# Nanobody substitutions against a bacterial anti-sigma factor antagonist

The target is a bacterial anti-sigma factor antagonist: MQSLRRALGLPSVVGCRSVSLDVQTRQTEAGVTVVVPSGRLDVAGAPALKEAIGDAVKNGPPRLVIDLEGVSFVDSTGLGSVIAALKLVRGSRGDLRLAAPNQQVRVVLELTTLDRVFAYYPTVEDALTDF

Starting nanobody, numbered sequentially along the chain: QVQLVESGGGLVQAGGSLRLSCAASGFTFEVWRMEWYRQAPGKEREGLAYINWRGHGTRYADSVKGRFTISRDNAKNTVYLQMNSLKPEDTAVYYCNVVLLDDDDNVYGYWGQGTQVTVSA

Predicted complex (target, then binder):
Amino acid sequence: MQSLRRALGLPSVVGCRSVSLDVQTRQTEAGVTVVVPSGRLDVAGAPALKEAIGDAVKNGPPRLVIDLEGVSFVDSTGLGSVIAALKLVRGSRGDLRLAAPNQQVRVVLELTTLDRVFAYYPTVEDALTDF
Amino acid sequence: QVQLVESGGGLVQAGGSLRLSCAASGFTFEVWRMEWYRQAPGKEREGLAYINWRGHGTRYADSVKGRFTISRDNAKNTVYLQMNSLKPEDTAVYYCNVVLLDDDDNVYGYWGQGTQVTVSA
């Protein structure tokens, strides 16, 4: 993933103070689980996201939206966790959509060509439409 | 092995219609985005339309919006491009494309061999 390293070149000191990602979930009336991580999606945050996705797939329909609005940065480890989530959900005959990525996340998706692999949307409402 | 095979090209008069097909094999077709591109002689390859998995969402280039329609049939592992109101500037080789993840999370793009569309004045 050499292109991910170039896309994620901005330094941050937040990781020194926080070693975890806060992940909240909610389920819509239609049965879609909206997973809401807040913070940095890096080596410290990836396990929390993986656990939340695994629980969502185990406990409900495998139709998931990850709301990225609260995600400030993604590095290669964090991106790997989102890829793993996609594989898990599709392996369970479901689908995963991304919502509200910031500019850094959009650039990472484009530079890695993952923008052709993930469906991503400006808002959660858009991601839920026809889901 | 991943394989994409386009068909349906040919010679057509301006104002006419063609329907292109792309038969896919070697991957789980229904869970990947499929795209159509074209390349006219001496020009760069141009993206025209894409369709997300299971038909969730489509996008079109401005040059073809309203005239071209992308669709897919997941039971037949086939993506289509319905081309209406064809113009001489639509003359090109048309390609389908898919971008996949391999087991090591590397991203790979696959292309068909293309099908020629020629629109006469």

All structures and outcomes here are computed predictions rather than laboratory measurements.

## CDR2, CDR3 and the surface around target Val117

The first variant is N52V+L101K. In the starting design, which serves as parent, Asn52 of CDR2 grazes target Ala119 and Tyr121, while Leu101 of CDR3 rests on target Val117. Predicted affinity is far lower, and no reliable complex emerges. A charged lysine probably suits the nonpolar surface at Val117 poorly, though N52V may contribute.

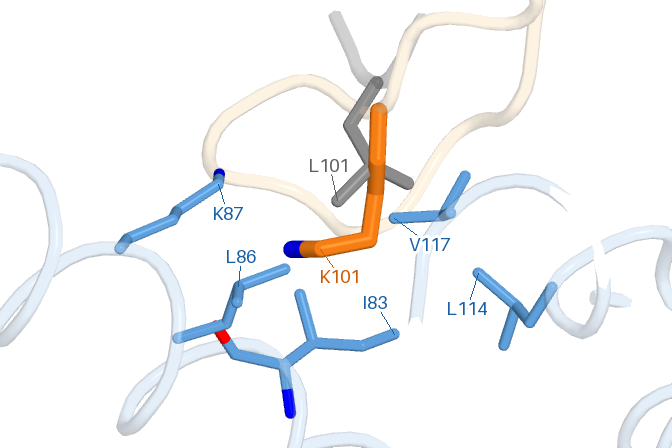
L101K overlaid on the parent's pose near target Ile83, Leu114 and Val117, with the old side chain gray, the new one orange and target residues blue. Throughout, dashed lines are the polar contacts of just the one model drawn; only those that persist from model to model count as bonds in the text.

V31Y+W53E+L101N+D105W alters all three loops. Val31 contacts target Arg90; Trp53 hydrogen-bonds to target Asp95 and covers Val117, Phe118 and Ala119; Leu101 meets target Val117; and Asp105 forms a salt bridge with target Lys87. The result is much lower predicted affinity. The nanobody cannot be placed with confidence, plausibly because two hydrophobic contacts turn polar and an acid arrives beside target Asp95.

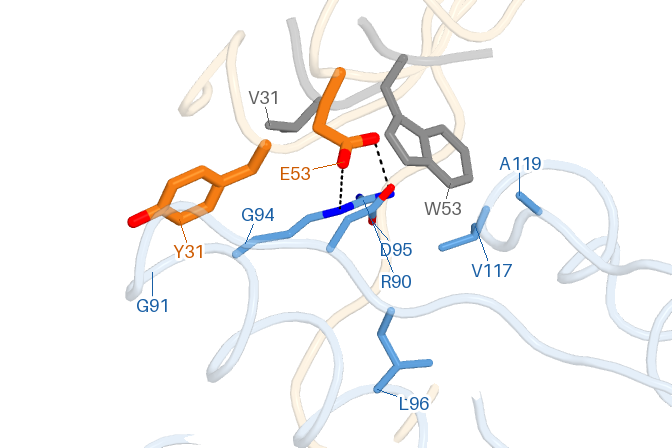
W53E and V31Y, with target Arg90, Asp95, Val117 and Ala119.

L101I+D105R reshapes the leucine on target Val117 and replaces the aspartate that touches target Ile83 and pairs with Lys87. Predicted affinity is lower. There is no dependable pose to inspect, but repulsion between the new arginine and target Lys87 is a reasonable guess.

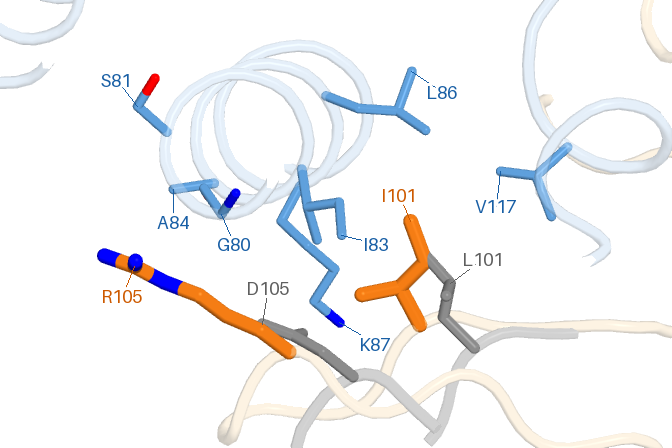
L101I and D105R beside target Ile83, Lys87 and Val117.

In W53F+D105N, the indole bonded to target Asp95 becomes a phenyl ring, and the acid paired with target Lys87 becomes an amide. This variant has lower predicted affinity than the parent. Phe53 still touches target Asp95 and Ala119 but loses the hydrogen bond and the contacts with Val117 and Phe118. Asn105 stays on target Ile83 and hydrogen-bonds to Lys87. Either the smaller ring or the missing charge could be responsible.

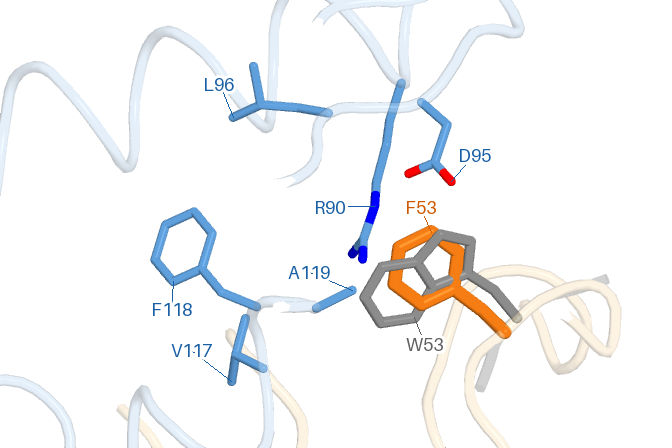
W53F among target Asp95, Val117, Phe118 and Ala119.

D105K+V107P reverses the charge facing target Lys87 and replaces the valine lying against target Thr113 and Leu114. Predicted affinity drops. Pro107 keeps both neighbors, and binder Leu101 gains contact with target Ile83 and Lys87, but Lys105 only brushes Ile83. The lost salt bridge is a likely cost, and proline may also constrain the loop.

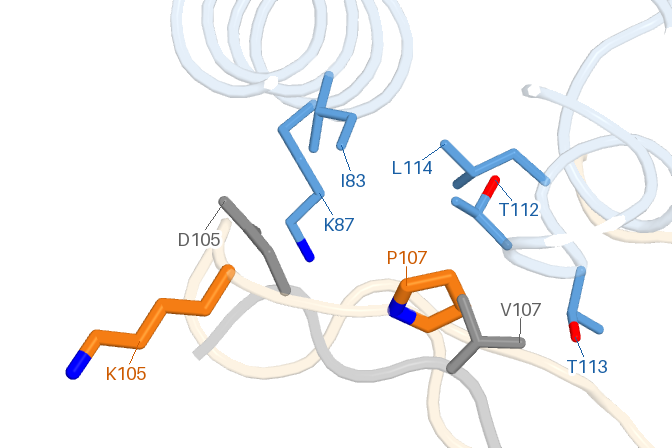
V107P and D105K, with target Ile83, Lys87, Thr113 and Leu114.

N52W+R54G changes two CDR2 residues: Asn52, at the fringe of target Ala119 and Tyr121, and Arg54, which hydrogen-bonds to the backbone of target Gly94. Predicted affinity is far higher, and this variant becomes the parent. Trp52 lies against target Phe118 and Ala119, while Gly54 hardly reaches the target. The added aromatic surface probably helps, even though binder Arg33 now sits near the like-charged target Arg116. Glycine may also give the loop room to settle.

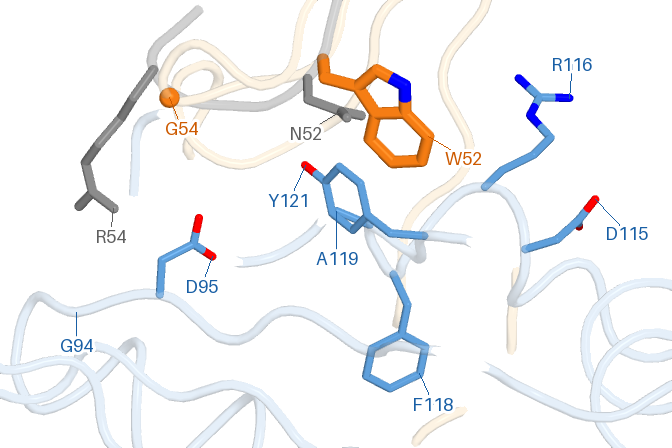
N52W and R54G near target Gly94, Phe118, Ala119 and Tyr121.

## CDR3 and the stretch around target Thr113

Next comes N106T+Y108L. Asn106 skims target Ser3, and Tyr108 has no lasting partner on the target. Predicted affinity is essentially unchanged, so the parent stays. Neither new residue makes a steady contact, suggesting that both lie outside the working interface.

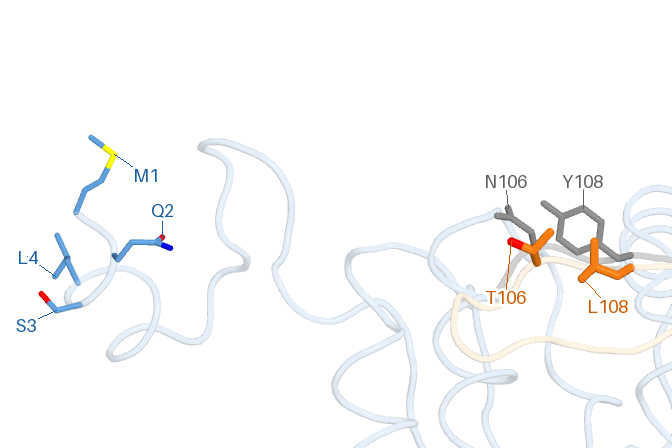
N106T and Y108L, with target Met1 through Leu4.

V31E+V107N puts polar residues in place of two valines, the first against target Arg90 and the second against target Thr113 and Leu114. A large fall in predicted affinity follows. Glu31 preserves the packing and backbone hydrogen bond with Arg90. Asn107 bonds to the backbone of target Thr112 but leaves Leu114, and binder Trp52 loses target Phe118. The lost nonpolar packing seems the likelier cause.

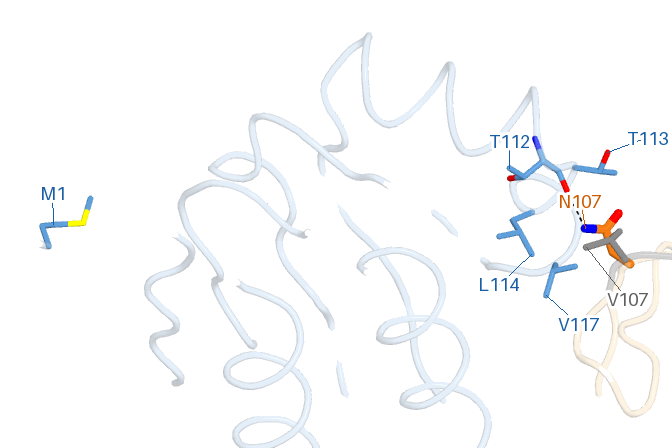
V107N beside target Thr112, Thr113 and Leu114.

N97D+L101V+V107L+G109S stays within CDR3. Asn97 hydrogen-bonds to target Arg116, Leu101 and Val107 cover target Val117, Thr113 and Leu114, and Gly109 has no stable contact. Predicted affinity is much lower. Asp97 forms a salt bridge with Arg116, and binder Val99, Val101 and Leu107 all touch Val117, while binder Trp32 shifts from Val117 to target Arg90. These contacts do not readily explain so large a loss.

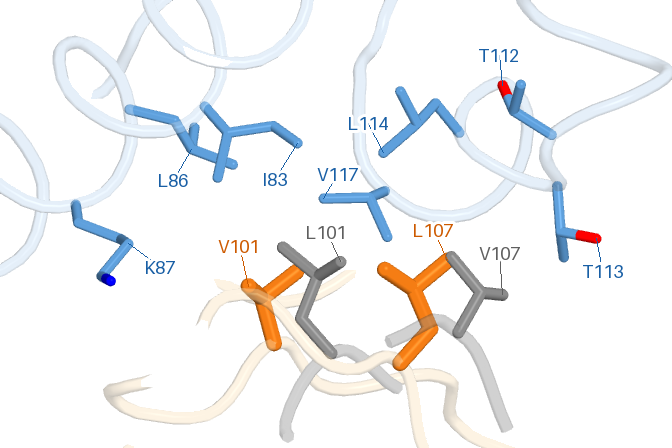
V107L and L101V, with target Thr113, Leu114 and Val117.

## CDR2 and the region around target Ala119

W52E+L100S replaces the tryptophan on target Phe118 and Ala119, along with a leucine that makes no consistent contact. The variant falls far below the parent in predicted affinity and has no convincing bound pose. Glutamate is probably a poor substitute for a broad ring on this nonpolar patch, although Ser100 could also affect the shape of CDR3.

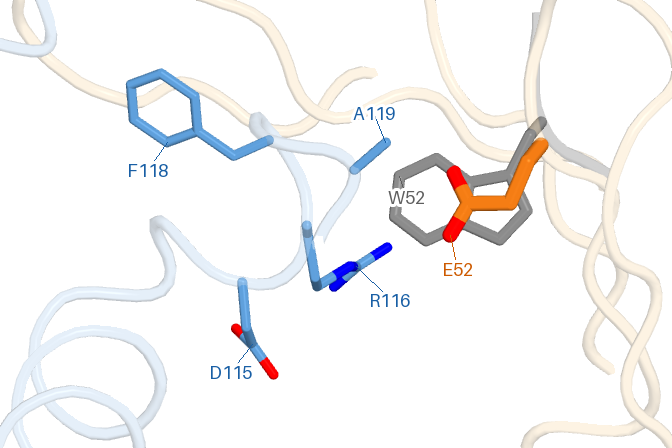
W52E near target Asp115, Arg116, Phe118 and Ala119.

In V31T+G54R+D102E+G109R, only Val31 starts with a firm contact, to target Arg90. Gly54 and Asp102 lightly touch target Arg97 and Lys87 respectively, and Gly109 has no steady partner. Predicted affinity comes out lower. Thr31 keeps the backbone bond but loses the packing, Arg54 and Glu102 add little, and binder Asp105 slips off target Ile83. Arg109 approaches target Arg116, so repulsion may compound the reduced packing.

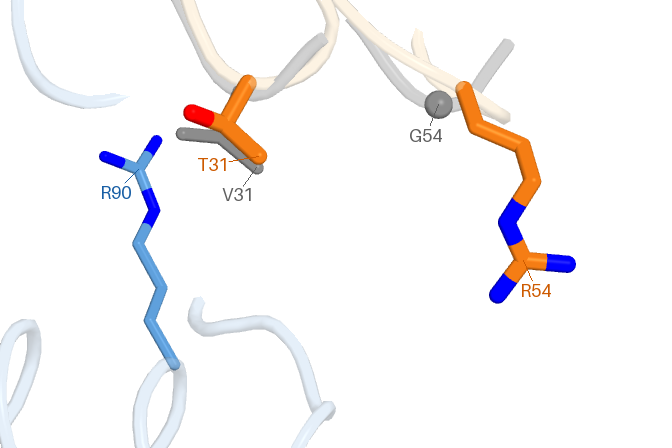
V31T and G54R, with target Arg90.

G54Y+D102N revisits the two residues that graze target Arg97 and Lys87. The pair lowers predicted affinity. Tyr54 leans on Arg97 and hydrogen-bonds to target Tyr121, binder Trp52 and His56 pick up target Val117 and Asp130 respectively, and Asn102 remains peripheral. The added contacts do not account for the decline; glycine's backbone freedom or the aspartate's charge may matter.

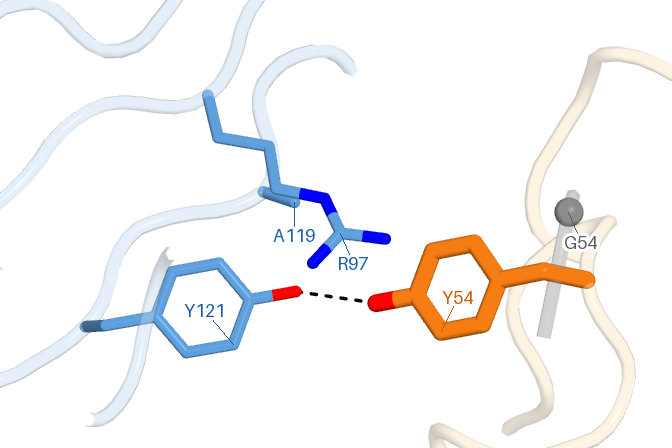
G54Y beside target Arg97, Ala119 and Tyr121.

## CDR1 at target Arg90, and the neighboring loops

V31I+Y108H enlarges the valine on target Arg90 and swaps a tyrosine that has no regular contact. Predicted affinity is higher, and both substitutions pass into the new parent. Ile31 makes the same backbone bond and packing contact as valine, and His108 stays unengaged. A closer fit against the arginine is possible, but the contacts show no clear cause.

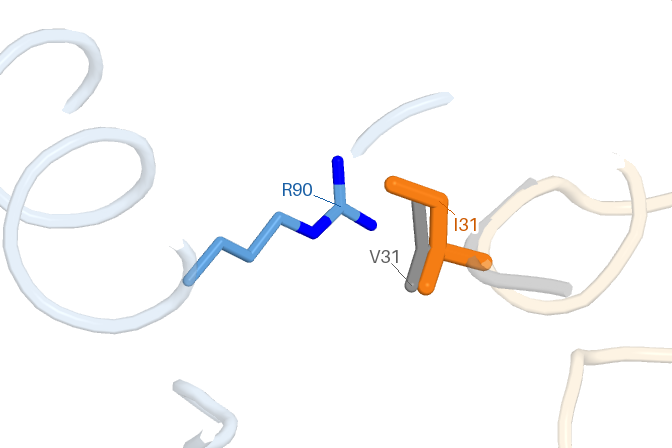
V31I against target Arg90.

I31L+D103N changes the branching of the residue on target Arg90 and neutralizes an aspartate at the edge of target Lys87. Predicted affinity stays about level, and neither substitution is kept. Leu31 and Asn103 reproduce the earlier contacts, which suggests some tolerance at both positions.

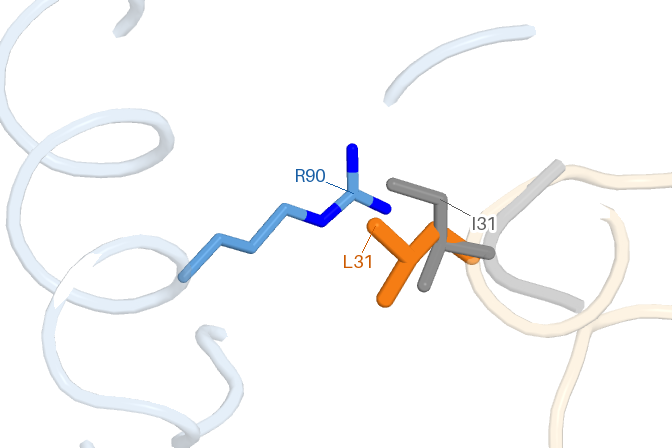
I31L next to target Arg90.

I31V+W52E+W53Y+V99I spans the interface. Ile31 sits on target Arg90, the two tryptophans cover target Asp95 and Val117 through Ala119, and Val99 touches target Thr113 and Arg116. Predicted affinity is sharply lower. Val31 holds its contacts, but Glu52 scarcely reaches Ala119, Tyr53 retreats to target Gly94 and Asp95, and Ile99 trades Thr113 for Val117. Lost aromatic coverage probably outweighs the gains elsewhere, which include a salt bridge from binder Glu30 to target Arg93.

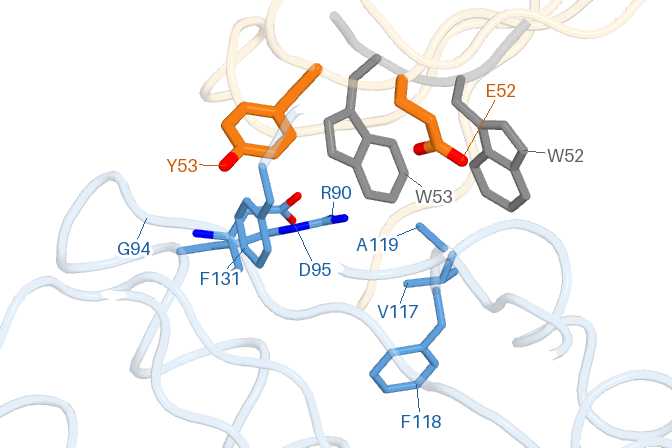
W53Y and W52E, with target Gly94, Asp95, Phe118 and Ala119.

W52Y+N97L+V99L+D105N alters the ring on target Phe118 and Ala119, two residues contacting target Arg116, and the salt bridge to target Lys87. Together they give far lower predicted affinity. Tyr52 loses Phe118, Leu97 cannot hydrogen-bond to Arg116, and Leu99 leaves target Thr113, while Asn105 holds Lys87 through a hydrogen bond. Several losses probably add up, despite a new contact between binder Val107 and target Val117.

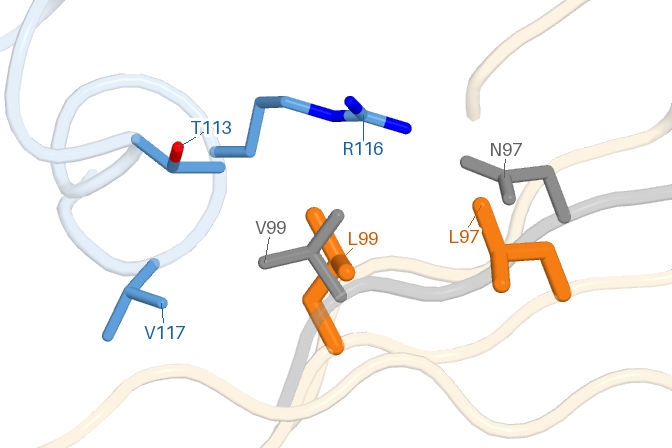
V99L and N97L near target Thr113, Arg116 and Val117.

F29Y+E30W+I31V+D105N changes two CDR1 residues without stable target contacts, along with Ile31 on target Arg90 and Asp105 on target Ile83 and Lys87. Predicted affinity rises, making this the parent. Trp30 lies across target Lys87, Arg90 and Gly91, and binder Trp32 gains target Leu86, Lys87 and Arg90. Tyr29 stays unengaged, Val31 keeps only its backbone bond, and Asn105 hydrogen-bonds to Lys87. Aromatic packing along this helix plausibly outweighs the contacts that binder Trp53 loses with target Phe118 and Ala119, and binder Val99 with target Thr113, though no variant isolates E30W.

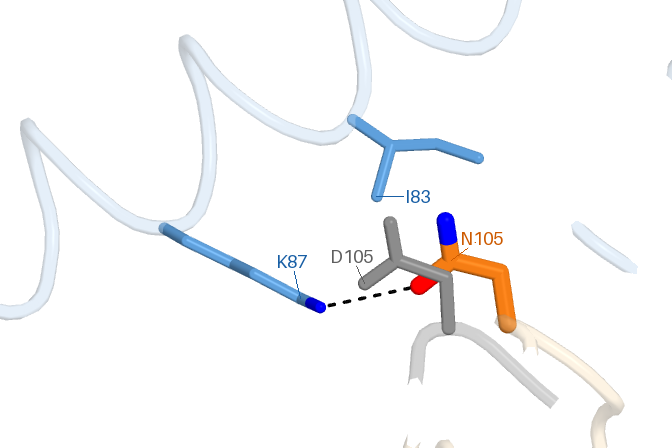
D105N, with target Ile83 and Lys87.

W52F+G54L+V99P+L101S involves CDR2 and CDR3. Trp52 now hydrogen-bonds to the backbone of target Phe118 as well as packing there, Gly54 brushes target Asp95, and Val99 and Leu101 rest on target Arg116 and Val117 respectively. Predicted affinity is much lower, with no trustworthy complex. Phenylalanine lacks the indole's hydrogen-bond donor, serine offers little nonpolar surface, and the other two substitutions may distort their loops; any of these could contribute.

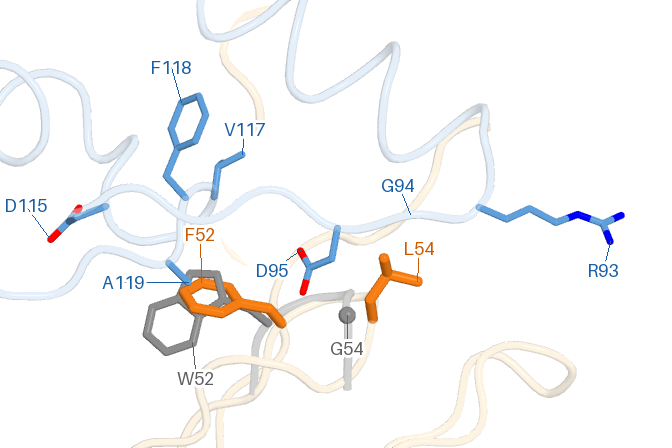
W52F and G54L overlaid on the parent's pose, near target Asp95, Phe118 and Ala119.

## The interface as a whole

The best design carries F29Y+E30W+N52W+R54G+D105N+Y108H, with position 31 back at valine. Its interface is confidently modelled, and its predicted affinity is far higher than that of the starting nanobody.

Final sequence: QVQLVESGGGLVQAGGSLRLSCAASGFTYWVWRMEWYRQAPGKEREGLAYIWWGGHGTRYADSVKGRFTISRDNAKNTVYLQMNSLKPEDTAVYYCNVVLLDDDNNVHGYWGQGTQVTVSA

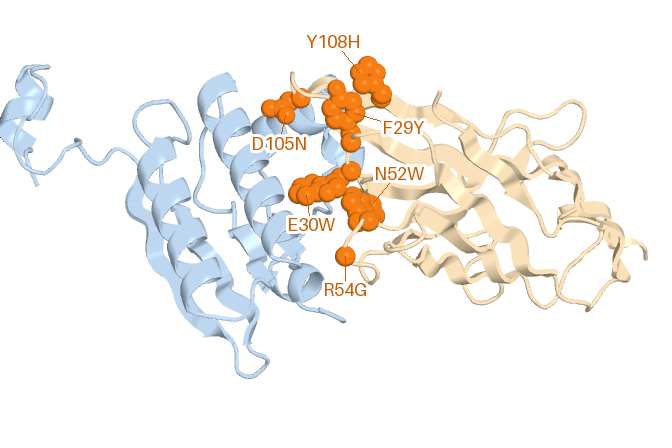
The final complex, with the target pale blue, the binder pale orange and side chains that differ from the start as orange spheres.

The predictions favor large aromatic side chains on two target surfaces. Binder Trp30 and Trp32 cover the helix from target Leu86 to Gly91, where lysine and arginine offer long aliphatic stems, and an aliphatic residue at binder position 31 adds a backbone bond to Arg90. Binder Trp52 covers target Phe118 and Ala119, accompanied by Trp53 on target Arg90 and Asp95 and by glycine at position 54.

In CDR3, they favor modest hydrophobic residues: Val99 on target Arg116, Leu101 on target Val117, and Val107 on target Thr113 and Leu114. The target's basic groups take polar or acidic partners, with binder Glu35 and Asn97 at Arg116, and aspartate or asparagine at binder position 105 facing Lys87.

They disfavor variants with polar residues at binder positions 101 or 107, positive charge at 105 or 109, smaller replacements for Trp52 or Trp53, bulk at 54, or changes to Asn97 and Val99. Every variant combines substitutions, so these preferences for individual positions remain inferences.